Side-chain changes in a minibinder against a Streptomyces SRPBCC family protein

The surface that the binder covers on its target, an SRPBCC family protein from Streptomyces, is formed by a helical stretch, short pieces of strand and the neighbouring loops. Much of it is nonpolar, with glycines and prolines lying among aliphatic and aromatic side chains, although polar and acidic residues also occur. The binder is a helical minibinder of 92 residues. All structures and outcomes described here are computed predictions, with no measurement behind them.

Target sequence: MPNDPQRQNPQPGRDLQQAQPVLPGQRREPQAPQHSQRQPQRYAEARAHRVMDRAADAVWHEVRDFPALAAWHPGIASSTAHPGNPHVRDLVTTDGIRLTEALHSVDDTLMTLEYGFVAHPFPLTDYRARMEVRPEGDSRCSVTWTATFRPAEGDGAALAAQFEAGVFVVGLEALAARGRG

Starting binder sequence: MLEKILDLIYNPSNYTSEEYVKETIEVFSNPKGIKQAKDIAKKSKNAKNAEKLIDKVADEVKEGEKGEYDYTKIAKLASILFFFLFLVLISQ

The predicted pose of the binder on its target:
């Protein structure tokens, strides 16, 4: 039964109904039940997708250059690698918000990366983001940008809609435009 | 205008891309809409940066009135602005 609706972290310290053996999770998403969590945890999701008239490897080289976000994202006023660590980027938005993000994984064959927040002012926890570039022929690609997070209040739908509109769609439009004249 | 501003902030997914830009143009072509957006921005420590972005949206709308609106640029600027204004409002 691979679709057990009660899958949780291997160490659920406060949920005794998980007496059944905990199976090893796959690396696609966090699958382990939270040992310390007893309340249902609701995750919000933000997603944007765009086809671009750019070759996949050109787009991927820009996206994978983690510290260089400000080179293409118009909402980011500055981005710099944390000293000695290109897997951590320190960001200032055009509106003056400061945040720090950490790269969790990069796969140059699949052209995917995953990252999350280290320091941020948003009313959320456990932010996990992913970008994927897929070839659509020799001179086109598609890019998918997703994130999941635990909202601090409510179901997070409004916050997710704002990440979609104000970060992901804006960024993907700018990426697409860089290949044209 | 305040109700429209708040609807764009809290419910952006209720709009198609074209509707989002048209409603933004309506707000930012009106001095009352500009003032109300700035009033929200002033609740933040980053008010000056947000007010500059509000002015950029208003300027782009004013340029569009002379000929043709740049929907892509207005959408970009408005989306960045309304994300920030959303964060201001939920932090109150």
């Amino acid at each position: 039964m691979p679709n057990d609706p009660q899958r949780q972290n291997p160490q659920p310290g406060r949920d005794l109904q998980q007496a059944q053996p905990v199976l090893p999770g796959q690396r696609r998403e966090p699958q382990a039940p939270q040992h310390s969590q007893r309340q249902p945890q609701r995750y919000a999701e933000a997603r944007a997708h765009r086809v671009m008239d750019r070759a996949a490897d050109a787009v991927w080289h820009e996206v994978r250059d983690f510290p260089a976000l400000a080179a293409w994202h118009p909402g980011i006023a500055s981005s710099t690698a944390h000293p000695g660590n290109p897997h951590v980027r320190d960001l200032v938005t055009t509106d003056g918000i400061r945040l720090t993000e950490a790269l969790h994984s990069v796969d140059d064959t699949l052209m995917t990366l995953e990252y999350g927040f280290v320091a941020h002012p948003f009313p959320l926890t456990d932010y996990r983001a992913r970008m994927e570039v897929r070839p659509e022929g020799d001179s086109r690609c598609s890019v998918t940008w997703t994130a999941t997070f635990r909202p601090a209040e409510g179901d997070g739908a409004a916050l997710a809609a704002q990440f979609e509109a104000g970060v992901f769609v804006v960024g993907l439009e700018a990426l697409a435009a860089r290949g044209r004249g | 205008m305040l109700e429209k501003i708040l609807d764009l902030i809290y419910n952006p997914s209720n709009y198609t891309s074209e509707e989002y830009v048209k409603e933004t143009i309506e707000v930012f072509s009106n001095p009352k809409g500009i003032k109300q957006a700035k009033d929200i921005a002033k609740k933040s420590k980053n008010a000056k940066n947000a007010e500059k972005l509000i002015d950029k949206v208003a300027d782009e709308v004013k340029e569009g009135e002379k000929g043709e609106y740049d929907y892509t640029k207005i959408a970009k600027l408005a989306s960045i602005l309304f994300f920030f204004l959303f964060l201001v409002l939920i932090s109150q």

In the starting model, most contacts come from the binder's fifth helix, through Lys76, Ile80, Phe83, Phe84, Phe86, Leu87 and Ile90. Ile9 and Pro12 of the first helix meet target Gln162 and Ala161 respectively, while binder Asn46 and Asn49 lie against target Asp95. Each step applies one or more changes to the running best, which is initially this design. Changed residues always belong to the binder.

Step 1 changes Phe83 to Leu and Ile90 to Phe, and the predicted outcome is a large loss of affinity. In the fifth helix, Phe83 rests against target Phe122, Gln162, Phe163 and Val167 and hydrogen-bonds through its backbone to Gln162, while Ile90 touches target Pro123. The variant cannot be placed reliably on the target. Leucine may underfill the aromatic site, or the new ring may crowd the proline, but the two effects cannot be separated.

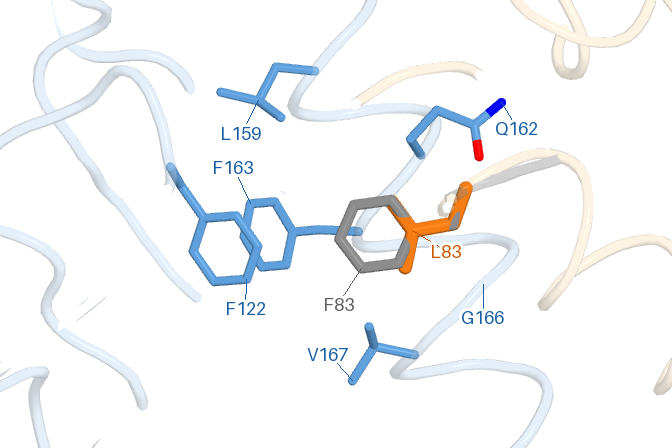
Phe83 to Leu, overlaid on the earlier pose near target Phe122, Gln162, Phe163 and Val167, with the old side chain gray, the new one orange and target residues blue. These views use one predicted model apiece and draw its polar contacts as dashes; only those that persist from model to model count as bonds in the text.

Step 2 changes Asn46 to Gln, and computed binding worsens sharply. From a binder loop, the asparagine lies against target Asp95 and Gly96 and hydrogen-bonds to the backbone of Asp95. Glutamine only grazes these residues, and the binder shifts. Since the amide is retained, the extra methylene probably puts it out of register with the target in this pose.

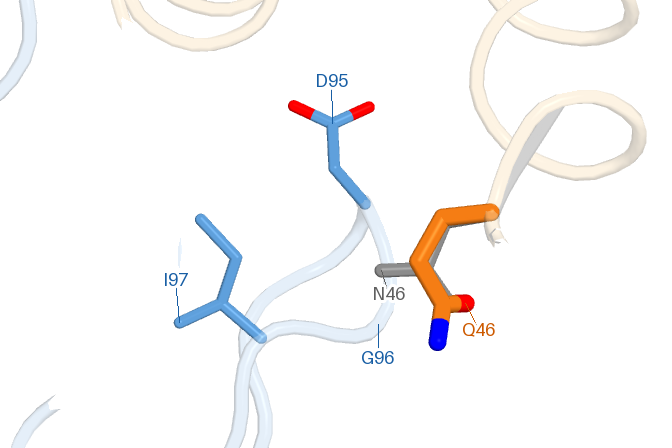
Asn46 to Gln beside target Asp95, Gly96 and Ile97.

Step 3 changes Ala37 to Leu, giving a complex predicted to be tighter than that of the running best. Neither residue at this third-helix position makes lasting contact with the target, but the binder moves and its Lys76 gains a contact with target Val170. The benefit is presumably indirect, perhaps through altered packing within the binder. Leu37 is carried forward.

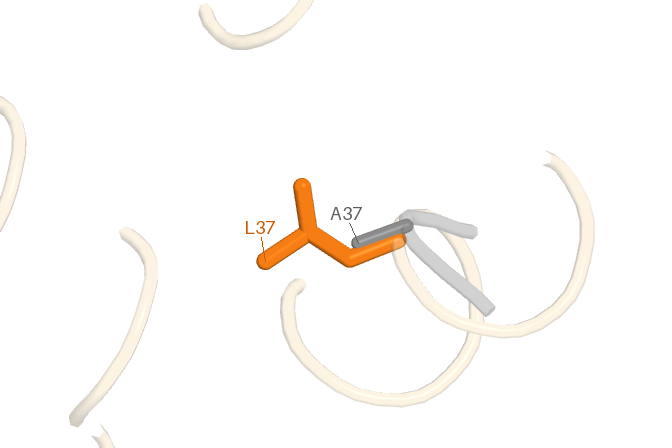
Ala37 to Leu, with no target residue near enough to be drawn.

In step 4, when Tyr15 to Arg, Tyr20 to Glu and Phe83 to Tyr are modelled together, the complex is strongly destabilized. Neither Tyr15, in a loop, nor Tyr20, in the second helix, has a steady target partner, whereas Phe83 sits among largely nonpolar target residues. Burying a hydroxyl there could be costly. However, no dependable pose emerges, and replacing the two tyrosines could also disturb the binder's fold.

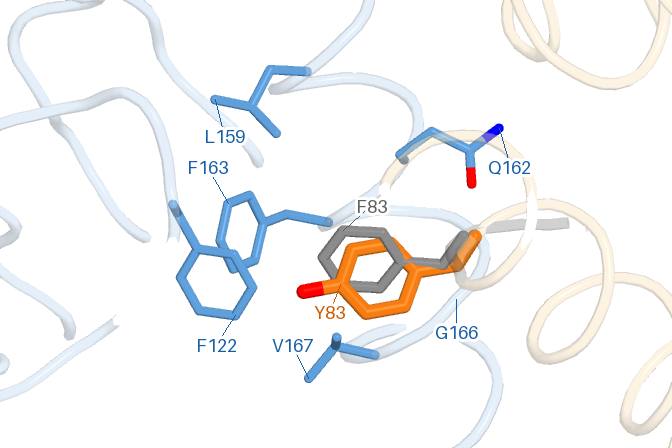
Phe83 to Tyr, overlaid on the earlier pose near target Phe122, Gln162, Phe163 and Val167.

Step 5 changes Asn14 to Asp and Asn46 to Ile, and the predicted interface is about as good as that of the running best. Position 14, in the first helix, has no lasting target contact before or after. In the running best, Asn46 touches target Asp95 and Gly96 without a steady hydrogen bond, and isoleucine keeps only the Gly96 contact. Asparagine therefore seems replaceable in this setting. Neither change is kept.

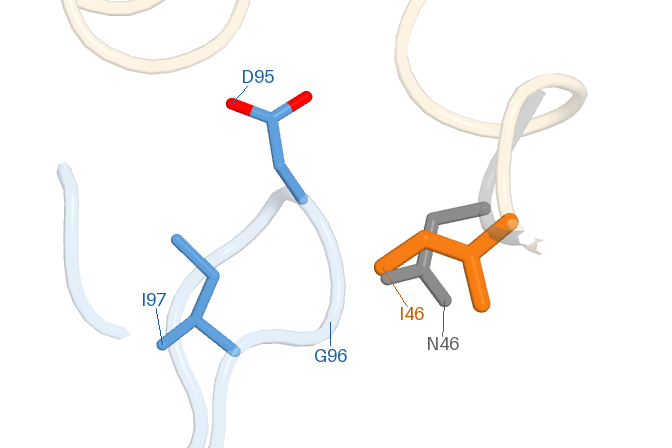
Asn46 to Ile beside target Asp95, Gly96 and Ile97.

Step 6 changes Asn46 to Lys and Ile80 to Tyr, and the modelled variant appears to be a far weaker binder. Ile80, in the fifth helix, fits against target Gly75 and Val170, where a long phenolic side chain may lack room. Lysine might seem suited to nearby target Asp95, but with no trustworthy pose its contribution is unknown.

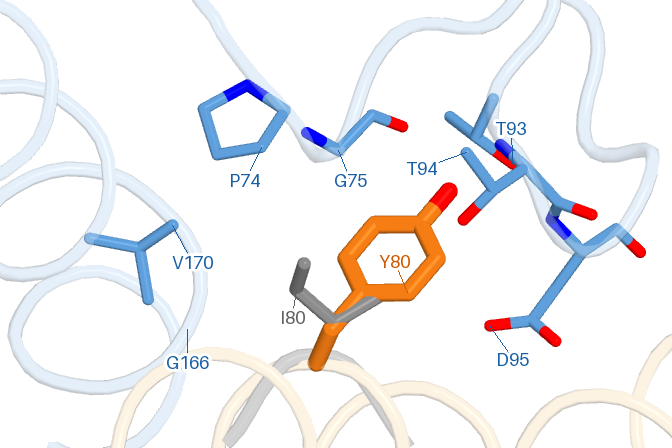
Ile80 to Tyr, overlaid on the earlier pose near target Pro74, Gly75 and Val170.

For step 7, Phe84 to Leu with Ile90 to Val, the prediction is a large drop in affinity. Phe84 covers target Asp95 and Ile97, and Ile90 meets target Pro123. Both replacements are hydrophobic but smaller, and the variant finds no well-defined placement. This suggests that size or shape matters at one or both positions.

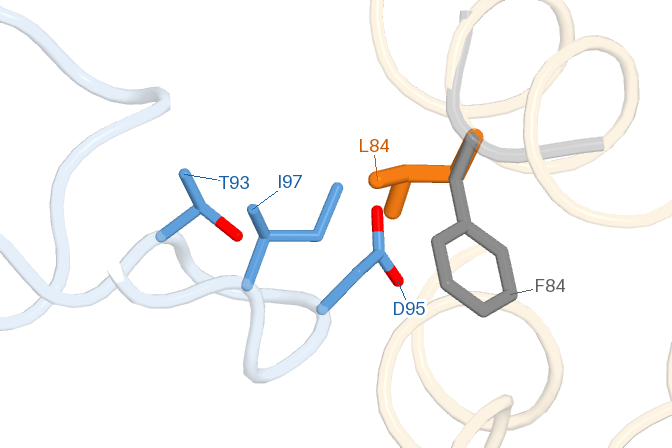
Phe84 to Leu, overlaid on the earlier pose near target Thr93, Asp95 and Ile97.

Step 8 combines Ala50 to Tyr, Phe83 to Val and Phe86 to Val, and predicted binding is much worse. Ala50, in the fourth helix, only brushes target Asp95, while Phe86 lies on target Ala158, Leu159 and Gln162, one helical turn from binder Phe83. The variant's position is uncertain. Valine is short and favors helices poorly, so losing both rings is a plausible cause, though added bulk at position 50 may contribute.

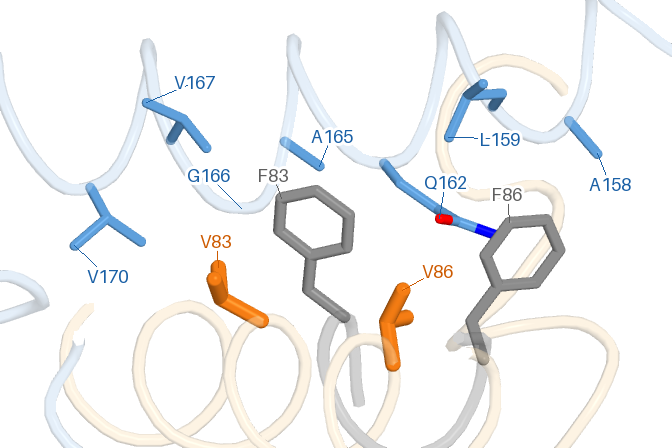
Phe83 to Val and Phe86 to Val near target Ala158, Leu159, Gln162 and Val167.

Step 9 changes Leu81 to Phe and Phe84 to Gln, and the complex is expected to be far looser than with the running best. Leu81, in the fifth helix, makes only glancing contact with target Asp95, and the variant yields no reliable arrangement. A polar amide probably replaces the Phe84 ring poorly against target Ile97, and a new ring at position 81 does not rescue the combination.

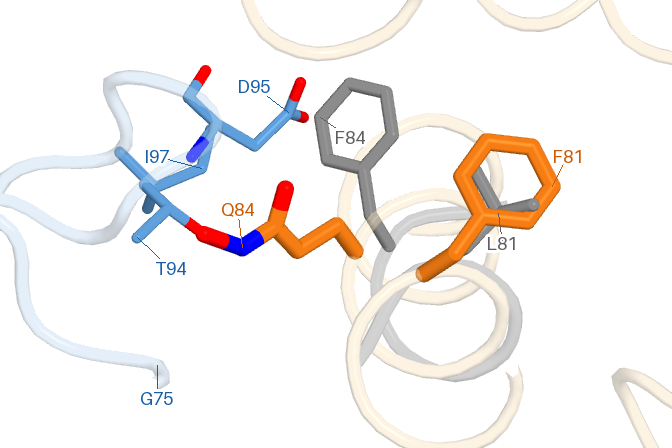
Phe84 to Gln and Leu81 to Phe near target Gly75, Thr94, Asp95 and Ile97.

In step 10, modelling Leu8 to Tyr, Ser17 to Trp and Ile80 to Tyr gives a greatly destabilized complex. Leu8, in the first helix, scarcely reaches target Gln162, and Ser17, in the second, has no persistent contact. All three changes add bulk, and the binder's placement becomes unreliable. The recurrence of Tyr80 is consistent with crowding near target Gly75 and Val170, although that change is not tested alone.

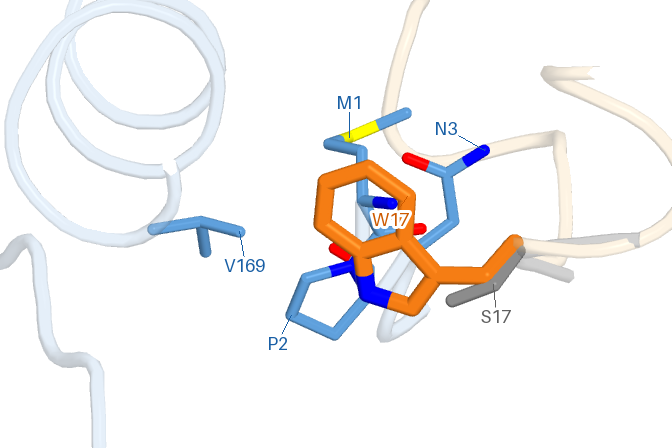
Ser17 to Trp, overlaid on the earlier pose near target Met1, Pro2, Asn3 and Val169.

Step 11 brings Asn46 to Gln, Ser79 to Leu and Phe84 to Arg, with an interface predicted to be far poorer than that of the running best. Ser79, in the fifth helix, skims target Gln162, Ala165, Gly166 and Val170. Leucine may be too large there, and arginine, though complementary to target Asp95, would put a charge beside target Ile97. No credible pose is available to test these ideas, and Gln46 is already unfavorable alone in step 2.

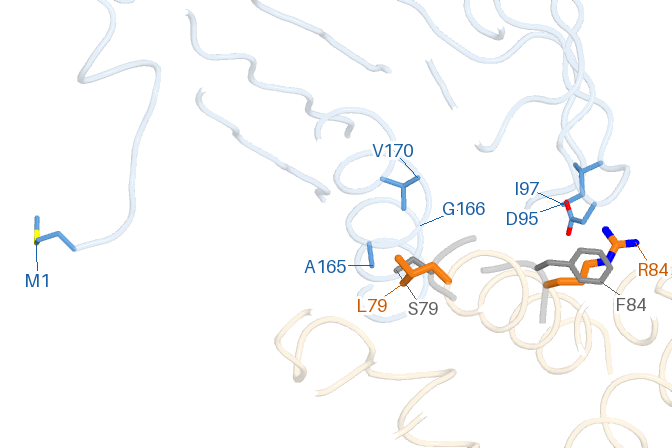
Ser79 to Leu and Phe84 to Arg near target Asp95, Ile97, Ala165, Gly166 and Val170.

Step 12 changes Ile9 to Val, Ser13 to Ala and Phe86 to Leu, producing a much weaker binder in the model. In the first helix, the Ile9 backbone hydrogen-bonds to target Gln162 and Ser13 lightly touches target Ala161. Each change is conservative, yet the variant has no convincing placement. Reduced coverage of target Ala158 and Leu159 by residue 86 is one possible cause, and disturbed packing of the first helix is another.

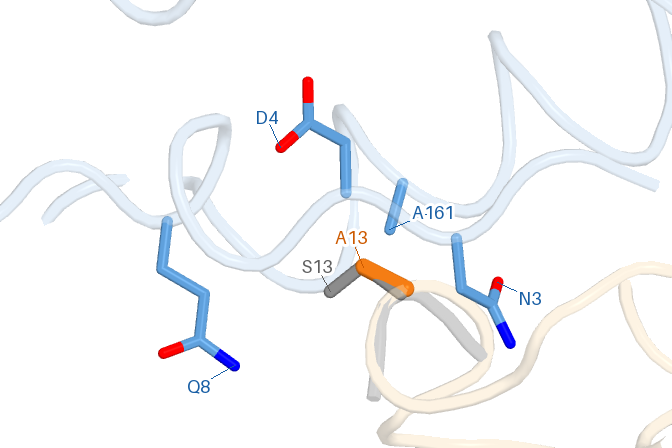
Ser13 to Ala, overlaid on the earlier pose near target Asn3, Asp4, Gln8 and Ala161.

Step 13 changes Asn49 to Lys, with essentially no change in predicted affinity. Both side chains at this fourth-helix position lie against target Asp95, and the lysine forms no salt bridge. Merely bringing opposite charges near each other appears insufficient, and the running best stands.

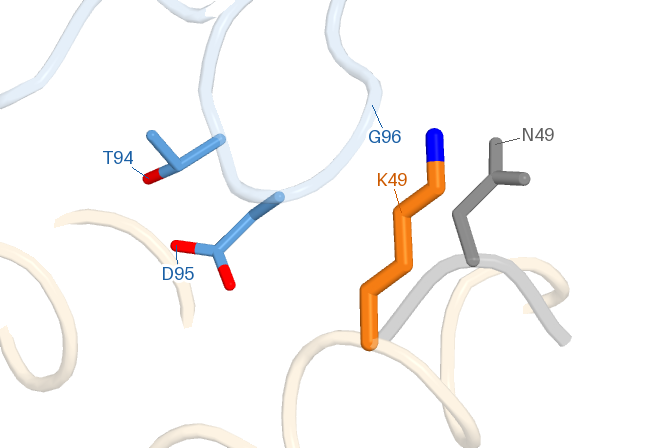
Asn49 to Lys beside target Thr94, Asp95 and Gly96.

Step 14 combines Pro12 to Ile, Asn49 to Lys and Phe82 to Leu, and computed binding improves. Where proline touches only target Ala161, isoleucine also reaches Gln162 and Ala165 in a shifted pose. Lys49 stays against target Asp95, and residue 82, in the fifth helix, remains marginal to target Gln162. Ile12 is a reasonable candidate for the gain, since it adds nonpolar surface and restores a backbone NH to the first helix, but its effect is not isolated. All three changes are carried forward.

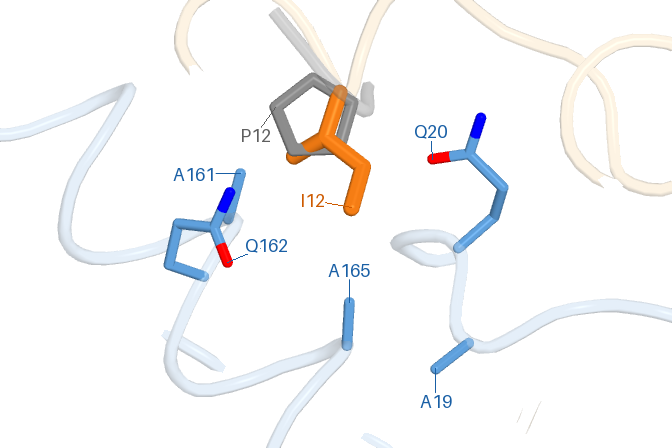
Pro12 to Ile, with the old binder overlaid on the new pose near target Ala161, Gln162 and Ala165.

Step 15 changes Ile12 to Pro, Tyr20 to Glu and Ala50 to Phe, and the complex is predicted to be much looser than with the running best. The binder shifts, but proline retains the contacts with target Ala161, Gln162 and Ala165, and position 20 still has no steady partner. Phe50 now rests on target Asp95, and binder Phe84 gains target Thr93. These contacts do not explain the loss.

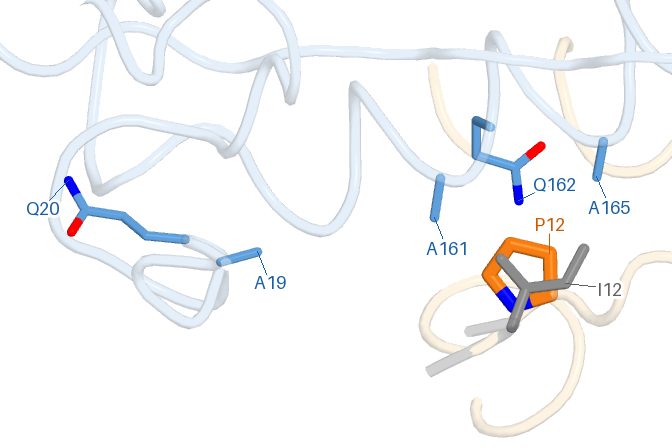
Ile12 to Pro near target Ala161, Gln162 and Ala165.

In step 16, when Tyr20 to Ala and Ala50 to Lys are modelled, the complex is stabilized. Position 20 remains without steady target contact, whereas Lys50 turns a slight touch on target Asp95 into close packing and a salt bridge. As the pose adjusts, binder Phe84 gains target Thr93, while binder Ile12, Asn46 and Ile80 lose target Ala165, Gly96 and Gly75 respectively. The charge pair plausibly outweighs these losses, although Ala20 may also contribute. Both changes are kept.

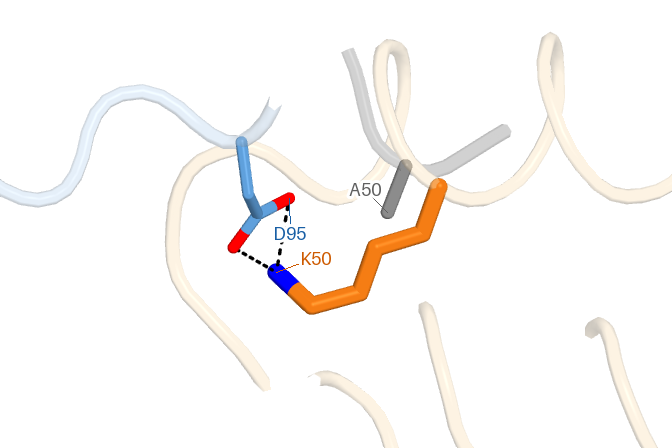
Ala50 to Lys beside target Asp95.

The design from step 16 is the best overall. It carries Pro12 to Ile, Tyr20 to Ala, Ala37 to Leu, Asn49 to Lys, Ala50 to Lys and Phe82 to Leu. Its interface is modelled with confidence, and it is predicted to bind far better than the starting design.

Final binder sequence: MLEKILDLIYNISNYTSEEAVKETIEVFSNPKGIKQLKDIAKKSKNAKKKEKLIDKVADEVKEGEKGEYDYTKIAKLASILLFFLFLVLISQ

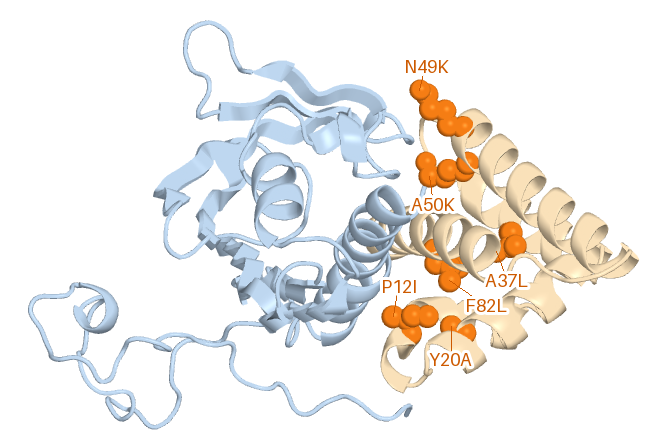
The whole final complex, with the target pale blue, the binder pale orange and side chains that differ from the start shown as orange spheres.

Against this target, the predictions favor a binder whose fifth helix keeps its nonpolar face. Phe83 lies against target Phe122, Gln162, Phe163 and Val167, Phe84 covers target Thr93, Asp95 and Ile97, and Phe86 meets target Ala158, Leu159 and Gln162. Around these rings, aliphatic Ile80 contacts target Pro74 and Val170, Leu87 contacts target Phe122, and Ile90 contacts target Pro123. Every variant that replaces one of the three phenylalanines, Ile80 or Ile90 fares far worse, though always with other changes present. Smaller or more polar substitutes for the rings, and tyrosine at position 80, are thus best avoided.

The predicted gains arise outside that face. Near target Asp95, the favored arrangement has a salt-bridging lysine at binder position 50, either asparagine or lysine at 49, and asparagine rather than glutamine at 46. Near target Ala161 and Gln162, it has isoleucine at binder position 12 and retains the hydrogen bonds from the Ile9 and Phe83 backbones. The predictions also favor leucine at position 37, the only change seen to help on its own, even though it makes no steady contact with the target.